# Mutations of a minibinder modelled against a lytic transglycosylase domain protein

A tryptophan sits in a loop of the target, between a tyrosine-bearing helix and a pair of short strands. The target was a lytic transglycosylase domain-containing protein from the Terrabacteria group, and the binder was a three-helix protein of 70 residues. All structures and all changes in binding came from computation, not from experiment.

Target sequence: MIVPPTSDVLLGYYRESQQSSGVQWQYLAAINLIETNMGRIQGLSSAGAQGPMQFMPATWASYGRGDVNNPRDAILAAGRYLHAHGGPQNMTRAIYAYNPSWLYVRAVQLYAKQMFDDPHAFLGYYNWQVYVQTTKGEVLLPEGFTG

Starting binder sequence: QKYYGFSDEHLEKSFEYAEKAVEELLKHGLISEDNAETNLAQLLHFFLRYFAGSDTDIDEVIEEIVKYLQ

Backbone model:
Amino acid sequence: MIVPPTSDVLLGYYRESQQSSGVQWQYLAAINLIETNMGRIQGLSSAGAQGPMQFMPATWASYGRGDVNNPRDAILAAGRYLHAHGGPQNMTRAIYAYNPSWLYVRAVQLYAKQMFDDPHAFLGYYNWQVYVQTTKGEVLLPEGFTG
Amino acid sequence: QKYYGFSDEHLEKSFEYAEKAVEELLKHGLISEDNAETNLAQLLHFFLRYFAGSDTDIDEVIEEIVKYLQ
């Protein structure tokens, strides 16, 4: 894995993409999380997807500007892509276009909802922290829990 | 296709495990239906991170989570 941009820098990129595309930053952050853990995971997918937002070359040719491996360029391209495919008005359709799997759609919407509902959720996901909301309060699961 | 940071199988297993964990936590009274969705998101996040490339016994992991939260 590699070191991603800082959380503030990433949030700035998501918000910039929201401003230009209308797609809410929570969806962009959710996609970035699922695709590459906010850019930490590198390399081509088995199908040839590239960069922190996992663009296929043909899709990048249509929506990309700059470098597919650059987080800002990739996040802006993702906003353009989602907008072209029904975002923000129909995010279910837009996310399915991004990855045609209903489990993927469910995961993205689930994470995005958490970030809509709690302004601090993004930082927890960025830091890879897991908080269980128990009947007696919030409990942080430790890193290396089963180890 | 633009989704392969994780395999489809990994995502499918992570959801399966997260749903099973939520079910067990509900059964033990450790979480409530009101926050089951929030906890599903958190447990999906846990399993996506934790089990990339692992053949760990999931029932044992869920049992340890239950014990930790009790």
């Amino acid at each position: 894995m590699i070191v991603p941009p800082t959380s503030d820098v990433l949030l700035g990129y998501y918000r910039e993409s929201q401003q230009s595309s209308g797609v809410q930053w929570q969806y962009l952050a959710a996609i970035n999380l699922i695709e590459t853990n906010m850019g930490r995971i590198q390399g081509l997918s088995s199908a040839g997807a590239q960069g922190p937002m996992q663009f296929m070359p043909a899709t990048w040719a249509s929506y990309g500007r700059g470098d597919v491996n650059n987080p800002r360029d990739a996040i802006l391209a993702a906003g353009r892509y989602l907008h072209a495919h029904g975002g923000p008005q129909n995010m279910t359709r837009a996310i399915y276009a991004y990855n045609p799997s209903w489990l993927y759609v469910r995961a993205v919407q689930l994470y995005a909802k958490q970030m809509f509902d709690d302004p601090h959720a993004f930082l927890g996901y960025y830091n890879w922290q897991v908080y269980v909301q128990t009947t007696k309060g919030e409990v942080l699961l430790p890193e290396g829990f089963t180890g | 296709q633009k989704y392969y940071g994780f395999s489809d199988e990994h995502l499918e297993k992570s959801f399966e495990y997260a749903e099973k964990a939520v079910e067990e936590l509900l059964k033990h009274g450790l979480i409530s239906e009101d926050n089951a969705e929030t906890n599903l998101a958190q447990l999906l996040h846990f399993f996506l991170r934790y089990f990339a490339g692992s053949d760990t016994d999931i029932d044992e992991v869920i049992e340890e989570i239950v014990k930790y939260l009790q």

The binder's first helix lay against target Leu103 and Ala107, its second ran past target Tyr111 to that tryptophan, Trp128, and its third covered target Val139 and Phe145. Each design was made from, and compared with, the best one so far, called the baseline. Mutations always refer to the binder.

## Design 1

Thr38Arg and Ala41Gly changed the second helix, where Thr38 had hydrogen-bonded to target Gln114 and Ala41 had packed against target Leu110 and Gln114. Lys67Asn replaced a third-helix residue with no steady contact. The set was predicted to stabilize the complex and became the baseline.

Arg38 formed a salt bridge with target Asp118, lay against Gln133 and bonded to Gln114 through its backbone, while Gly41 only grazed the target. Binder Gln42 gained a hydrogen bond to Gln114, and binder Glu37 lost its salt bridge to Lys113. The new charge pair may have helped, though no mutation was tested alone.

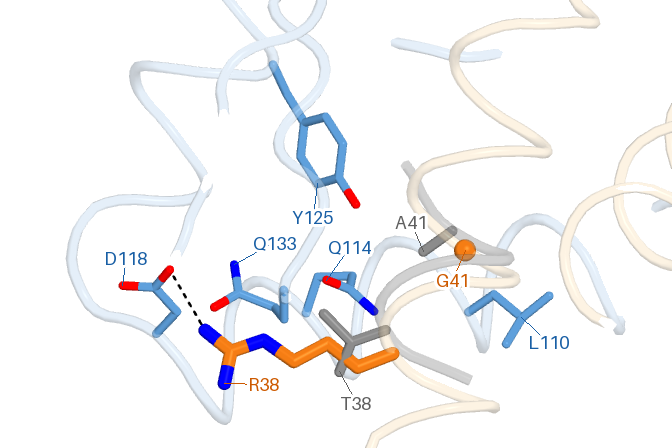
Thr38Arg and Ala41Gly near target Leu110, Gln114, Asp118 and Gln133, with old side chains gray, new ones orange and target residues blue. These views use one predicted model apiece and draw its polar contacts as dashes; the text counts only contacts that most of the models share.

## Design 2

Gln42Leu and Leu43Phe altered neighbours in the second helix. Gln42 had hydrogen-bonded to target Gln114, Tyr125 and the Tyr131 backbone, whereas Leu43 had brushed target Leu141. The pair was predicted to destabilize the complex and was dropped.

Phe43 packed against target Val132, but Leu42 made only glancing contacts. A leucine side chain cannot hydrogen-bond, which probably left the glutamine's polar partners unsatisfied.

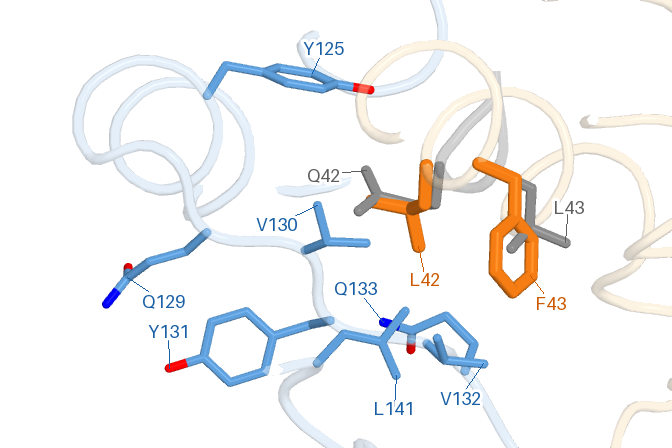
Gln42Leu and Leu43Phe beside target Tyr125, Tyr131, Val132 and Leu141.

## Design 3

In the first helix, Asp8Lys replaced a hydrogen-bond partner of target Ser101, and Leu11Val shortened a residue resting on target Leu103 and Tyr104. Leu40Asp changed a second-helix contact with target Leu110. A large destabilization was predicted, and the baseline stood.

The binder could not be placed reliably, so its new contacts were unknown. Shrinking one hydrophobic residue and charging another could each have been costly.

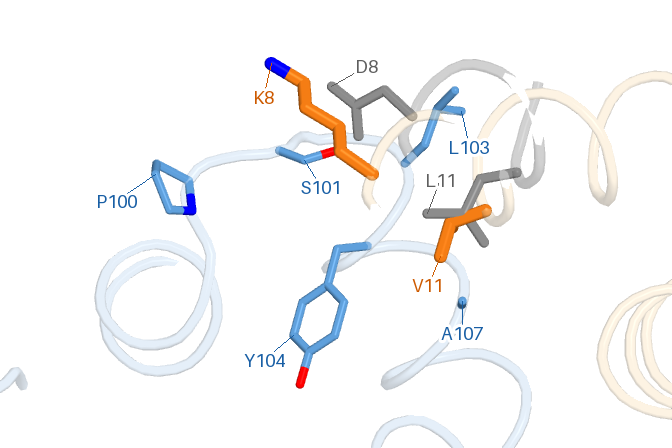
Leu11Val and Asp8Lys with target Ser101, Leu103 and Tyr104.

## Design 4

Lys2His changed an N-terminal residue that skimmed target Ser45 and Ser46. Phe15Gln removed a first-helix ring lying across target Leu103, Arg106, Ala107 and Leu110. Together they were predicted to destabilize the complex strongly, and neither was kept.

His2 made no lasting contact. Gln15 hydrogen-bonded to target Arg106 and the Leu103 backbone, but these bonds apparently could not replace the burial of a largely nonpolar patch.

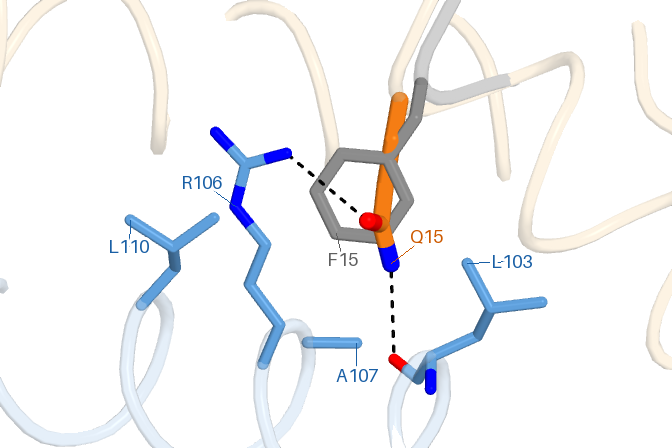
Phe15Gln against target Leu103, Arg106, Ala107 and Leu110.

## Design 5

Leu44Phe enlarged a second-helix residue touching target Ala107, and Glu64Gln neutralized a third-helix residue on target Phe145. This design was predicted to stabilize the complex and took over as the baseline.

Phe44 reached target Leu110 and Tyr111 as well as Ala107, while Gln64 made only faint contact. Fuller packing against the target helix was the likelier source of the gain.

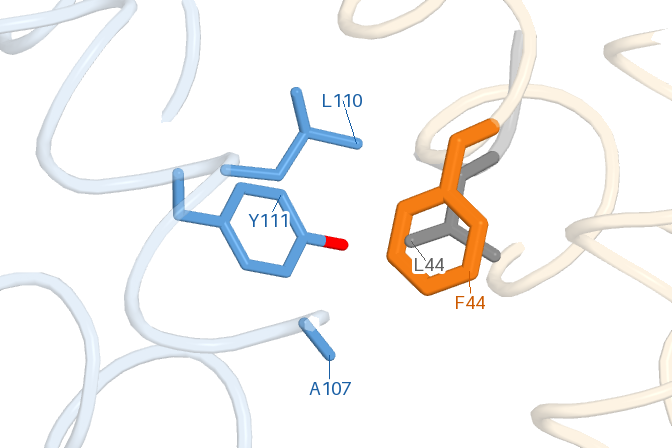
Leu44Phe facing target Ala107, Leu110 and Tyr111.

## Design 6

Tyr3Phe, Leu30Asn and Ile31Pro all fell in loops. Tyr3 had rested on target Ala47, Leu30 had shared a backbone hydrogen bond with target Thr135, and Ile31 had grazed the adjoining strand. The prediction was a less stable complex, so the set was discarded.

Phe3 and Asn30 made only light contact, and Pro31 packed against target Gln133 and Thr134. Binder residues 29 and 30 both lost their bonds to Thr135, and binder Asn35 lost its bond to the Gln133 backbone. Proline's restricted geometry may have reshaped the loop.

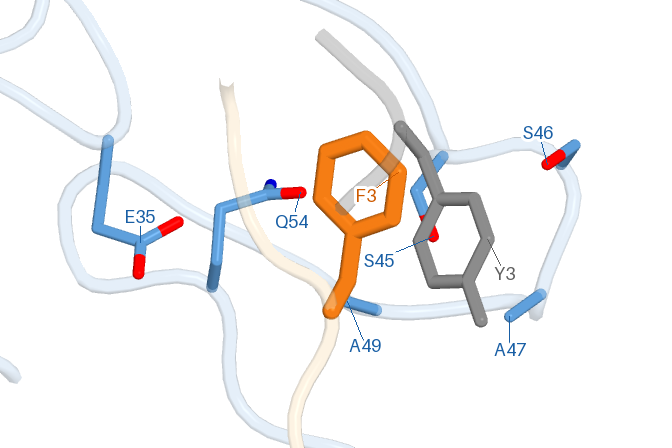
Tyr3Phe near target Ser45, Ser46 and Ala47, with the old binder laid onto the new pose.

## Design 7

Leu11Phe enlarged the first-helix contact with target Leu103 and Tyr104. Phe51Tyr added a hydroxyl to a second-helix ring beside target Gly144. The two were predicted to stabilize the complex and were carried forward as the baseline.

Phe11 kept both partners and added target Ile34 and Ala107, and Tyr51 hydrogen-bonded to the target Phe145 backbone. Either the broader packing or the added bond could have been responsible.

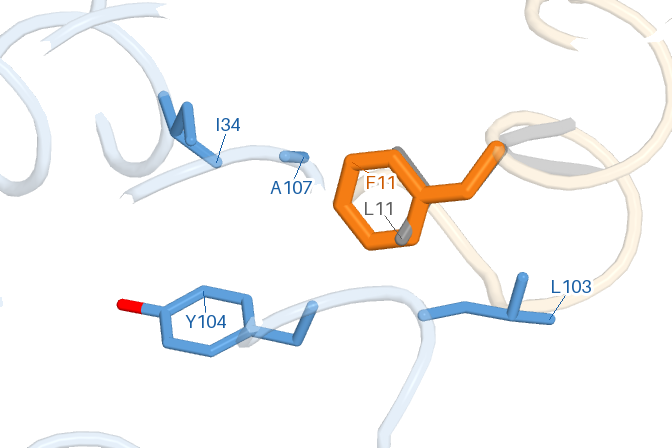
Leu11Phe among target Ile34, Leu103, Tyr104 and Ala107.

## Design 8

His45Tyr replaced a second-helix residue that hydrogen-bonded to target Tyr111 and packed against Tyr111, Tyr125 and Val130. Tyr51Phe removed the hydroxyl just introduced. The complex was predicted to be much less stable, and both were rejected.

Tyr45 additionally touched target Leu33 and Trp128 and bonded to the Tyr125 backbone, but the bond to Tyr111 disappeared, as did the one from position 51. The extra contacts seemingly did not make up for the histidine's particular fit and the missing hydroxyl.

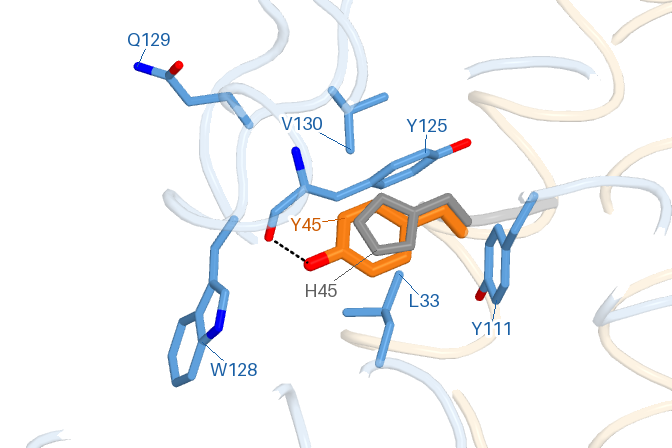
His45Tyr with target Leu33, Tyr111, Tyr125, Trp128 and Val130.

## Design 9

Asp8Ile, Phe44Ser and Tyr51Leu changed residues that had engaged, respectively, target Ser101 and Leu103, the patch from Ala107 to Tyr111, and Gly144 and Phe145. They were predicted to destabilize the complex greatly and were not retained.

Ile8 touched target Ser101 without bonding, and Leu51 lost steady contact. Ser44 hydrogen-bonded to target Tyr111, while binder His45 ceased to. Removing two aromatic rings probably left the interface underpacked.

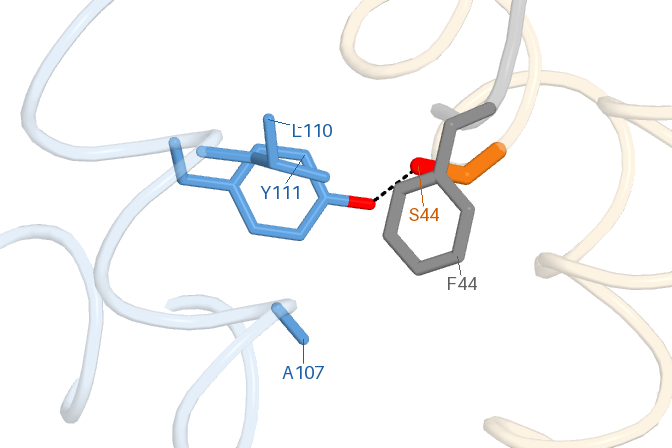
Phe44Ser opposite target Ala107, Leu110 and Tyr111.

## Design 10

Gln42Met replaced the glutamine bonded to target Gln114, Tyr125 and Tyr131. Phe46Leu and Tyr68Lys replaced rings in the second and third helices that both packed against target Leu141 and Phe145. Destabilization was predicted, leaving the baseline unchanged.

Met42 packed against target Tyr125, Val130 and Tyr131 without hydrogen bonds. Leu46 kept only target Val130, and Lys68 only Pro142. The loss could have reflected missing bonds, poorer cover of the target's C-terminal loop, or both.

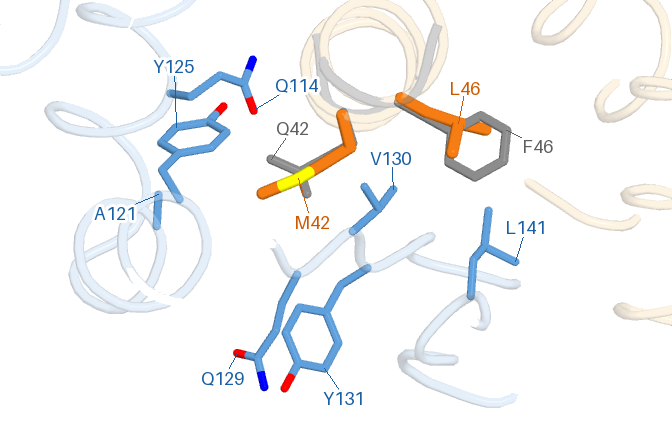
Gln42Met and Phe46Leu near target Gln114, Tyr125, Val130, Tyr131 and Leu141.

## Design 11

His28Gln changed a first-helix residue with no steady contact, and Ser32Ala a loop residue that brushed target Thr135. Predicted stability was essentially unchanged, and the baseline was kept.

The new side chains were just as peripheral. Binder Asn35 lost its bond to the target Gln133 backbone and binder Asn39 gained contact with Val132, with little apparent net effect.

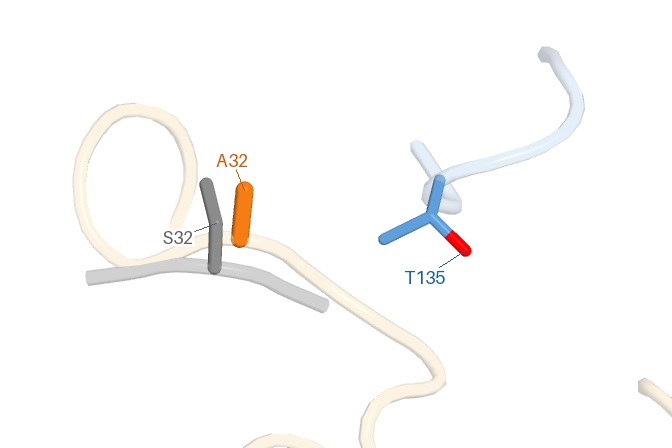
Ser32Ala next to target Thr135.

## Design 12

Tyr4Ile replaced an N-terminal contact with target Ile41. Glu9Lys and Glu37Lys reversed two helical charges, the first lacking steady contact and the second grazing target Lys113 and Gln114. The set was predicted to leave stability about the same and was not adopted.

Ile4 touched target Ile41, Gln42, Gly43 and Gln54, while neither lysine engaged firmly. These positions at the rim appeared tolerant.

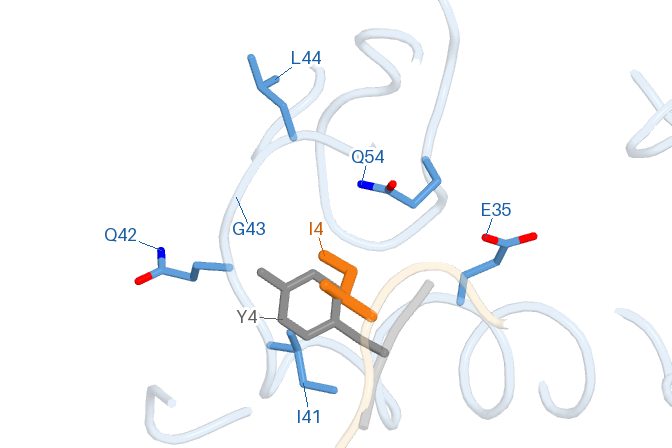
Tyr4Ile beside target Ile41, Gln42, Gly43 and Gln54.

## Design 13

Lys2Val changed a residue by then lacking steady contact, and Phe44Met replaced the ring on target Ala107, Leu110 and Tyr111. The pair was predicted to destabilize the complex and was set aside.

Val2 stayed disengaged, and Met44 retained only target Leu110. This pointed to position 44, where a flexible chain seemed to cover less of the patch than a broad ring.

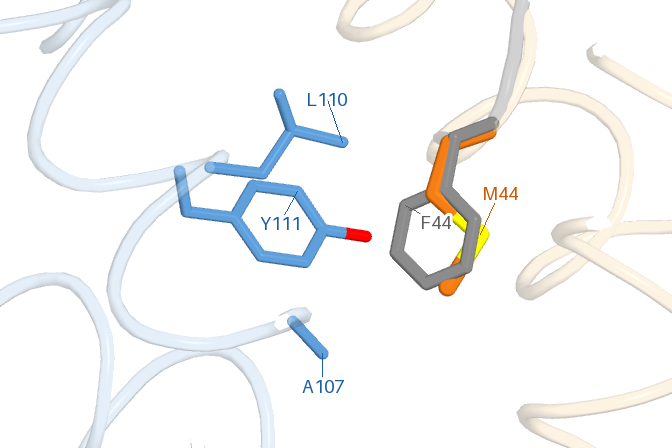
Phe44Met at target Ala107, Leu110 and Tyr111.

## Design 14

Asn35Ile changed a loop residue bonded to the target Gln133 backbone, and Gln42Phe replaced the glutamine linking target Gln114, Tyr125 and Tyr131. A sharp fall in stability was predicted, so the baseline remained.

Ile35 still packed against target Gln133, and Phe42 against Tyr125 and Tyr131, but neither hydrogen-bonded. As with leucine and methionine, nonpolar contact at position 42 appeared a poor substitute for the amide.

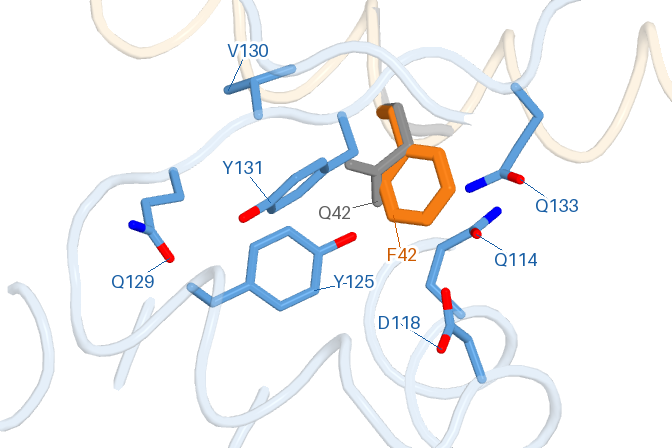
Gln42Phe among target Gln114, Tyr125 and Tyr131.

## Design 15

Gly29Asn altered a loop residue whose backbone bonded to target Thr135. Gly41Glu added a side chain where glycine had skimmed target Leu110 and Gln114, and His45Ile replaced the histidine bonded to target Tyr111. These were predicted to destabilize the complex markedly and were abandoned.

Asn29 kept the backbone bond. Glu41 packed against target Leu110 and bonded to Gln114, which binder Gln42 no longer did. Ile45 lost the Tyr111 bond and the Val130 contact. Disruption of both polar interactions may have explained the result.

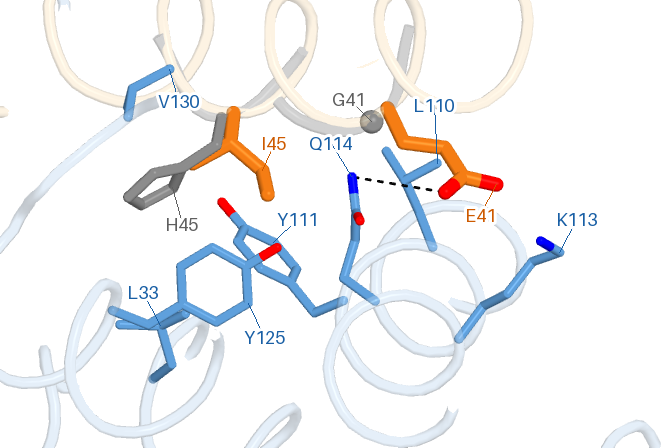
His45Ile and Gly41Glu with target Leu110, Tyr111, Gln114, Tyr125 and Val130.

## Design 16

Phe6Leu and Leu30Lys changed loop residues that had, respectively, grazed target Ile34 and bonded backbone to backbone with target Thr135. His45Arg lengthened the partner of target Tyr111. The design was predicted to destabilize the complex substantially and went no further.

Leu6 lost contact, while Lys30 preserved the backbone bond. Arg45 reached target Trp128 and the Gln129 backbone but did not bond to Tyr111. Binder Asp8 and Gln42 also lost bonds, to Ser101 and Tyr125. Arginine was perhaps too long for the histidine's niche.

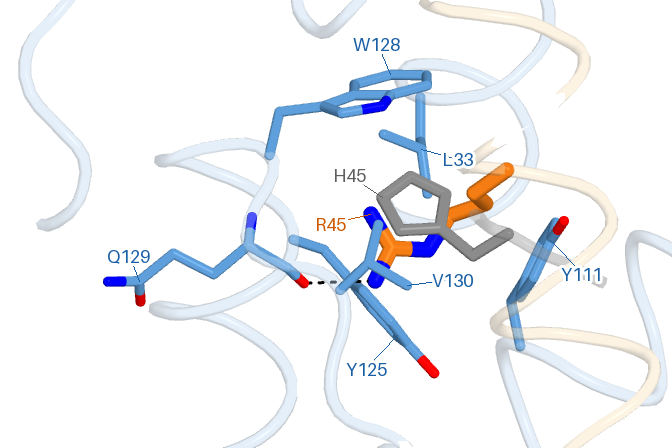
His45Arg near target Tyr111, Tyr125, Trp128 and Gln129.

## Design 17

Glu16Asp and Glu60Lys changed first- and third-helix residues with no steady target contact. No appreciable change in stability was predicted, and the baseline stayed.

Neither replacement engaged the target, which probably explained why even a charge reversal mattered little.

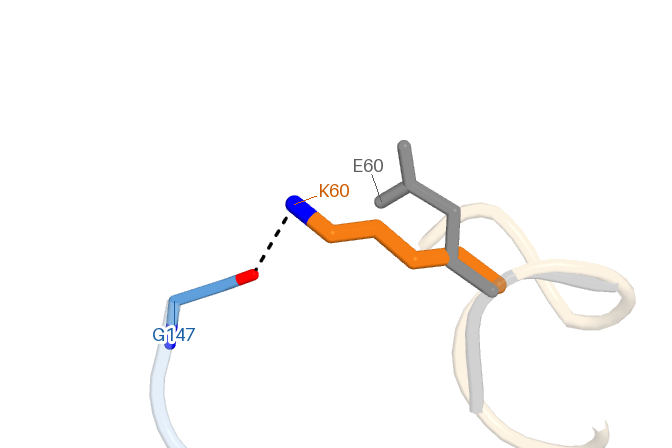
Glu60Lys with target Gly147.

## Design 18

Leu30Val changed the loop residue bonded to the target Thr135 backbone, and Leu48Thr a second-helix residue packed against target Tyr111. The pair was predicted to destabilize the complex and was not kept.

Val30 maintained the bond and touched target Thr134, whereas Thr48 scarcely reached Tyr111. The shorter, more polar side chain at position 48 was the likelier cause.

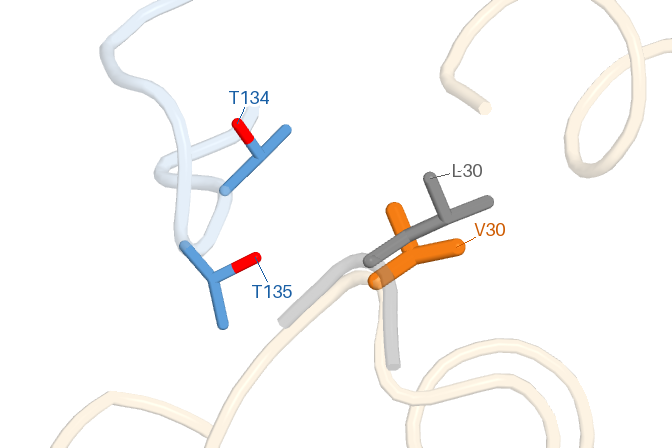
Leu30Val beside target Thr134 and Thr135.

## The final design and what the predictions favor

Design 7 was the best overall, carrying Leu11Phe, Thr38Arg, Ala41Gly, Leu44Phe, Phe51Tyr, Glu64Gln and Lys67Asn. It was predicted to form a far more stable complex than the starting binder, with a confidently modelled interface.

Final binder sequence: QKYYGFSDEHFEKSFEYAEKAVEELLKHGLISEDNAERNLGQLFHFFLRYYAGSDTDIDEVIEQIVNYLQ

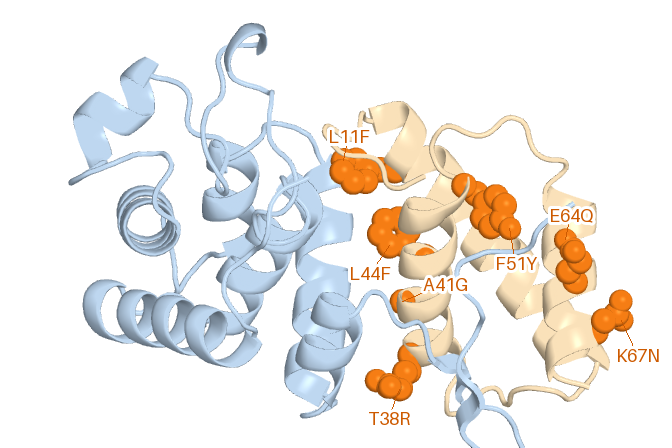
The final complex, with the target pale blue, the binder pale orange and side chains that differ from the start as orange spheres.

Although mutations were always tested in groups, the predictions favored large nonpolar side chains along the target helix from Leu103 to Tyr111: phenylalanine at binder positions 11, 15 and 44, and leucine at 48. They also favored aromatic cover of the target's Leu141 to Phe145 loop by binder Phe46, Tyr51 and Tyr68.

Between these patches, the predictions favored specific polar partners: binder Gln42 for target Gln114, Tyr125 and Tyr131, binder His45 for target Tyr111, and possibly binder Arg38 for target Asp118. The binder loop at positions 29 and 30 was best left able to bond to target Thr135.

The changes to avoid, by these predictions, were smaller or polar residues on the nonpolar patches, hydrophobic replacements for Gln42, tyrosine, isoleucine or arginine for His45, and possibly proline at position 31. Charge reversals at peripheral binder positions 9, 37 and 60 made little predicted difference.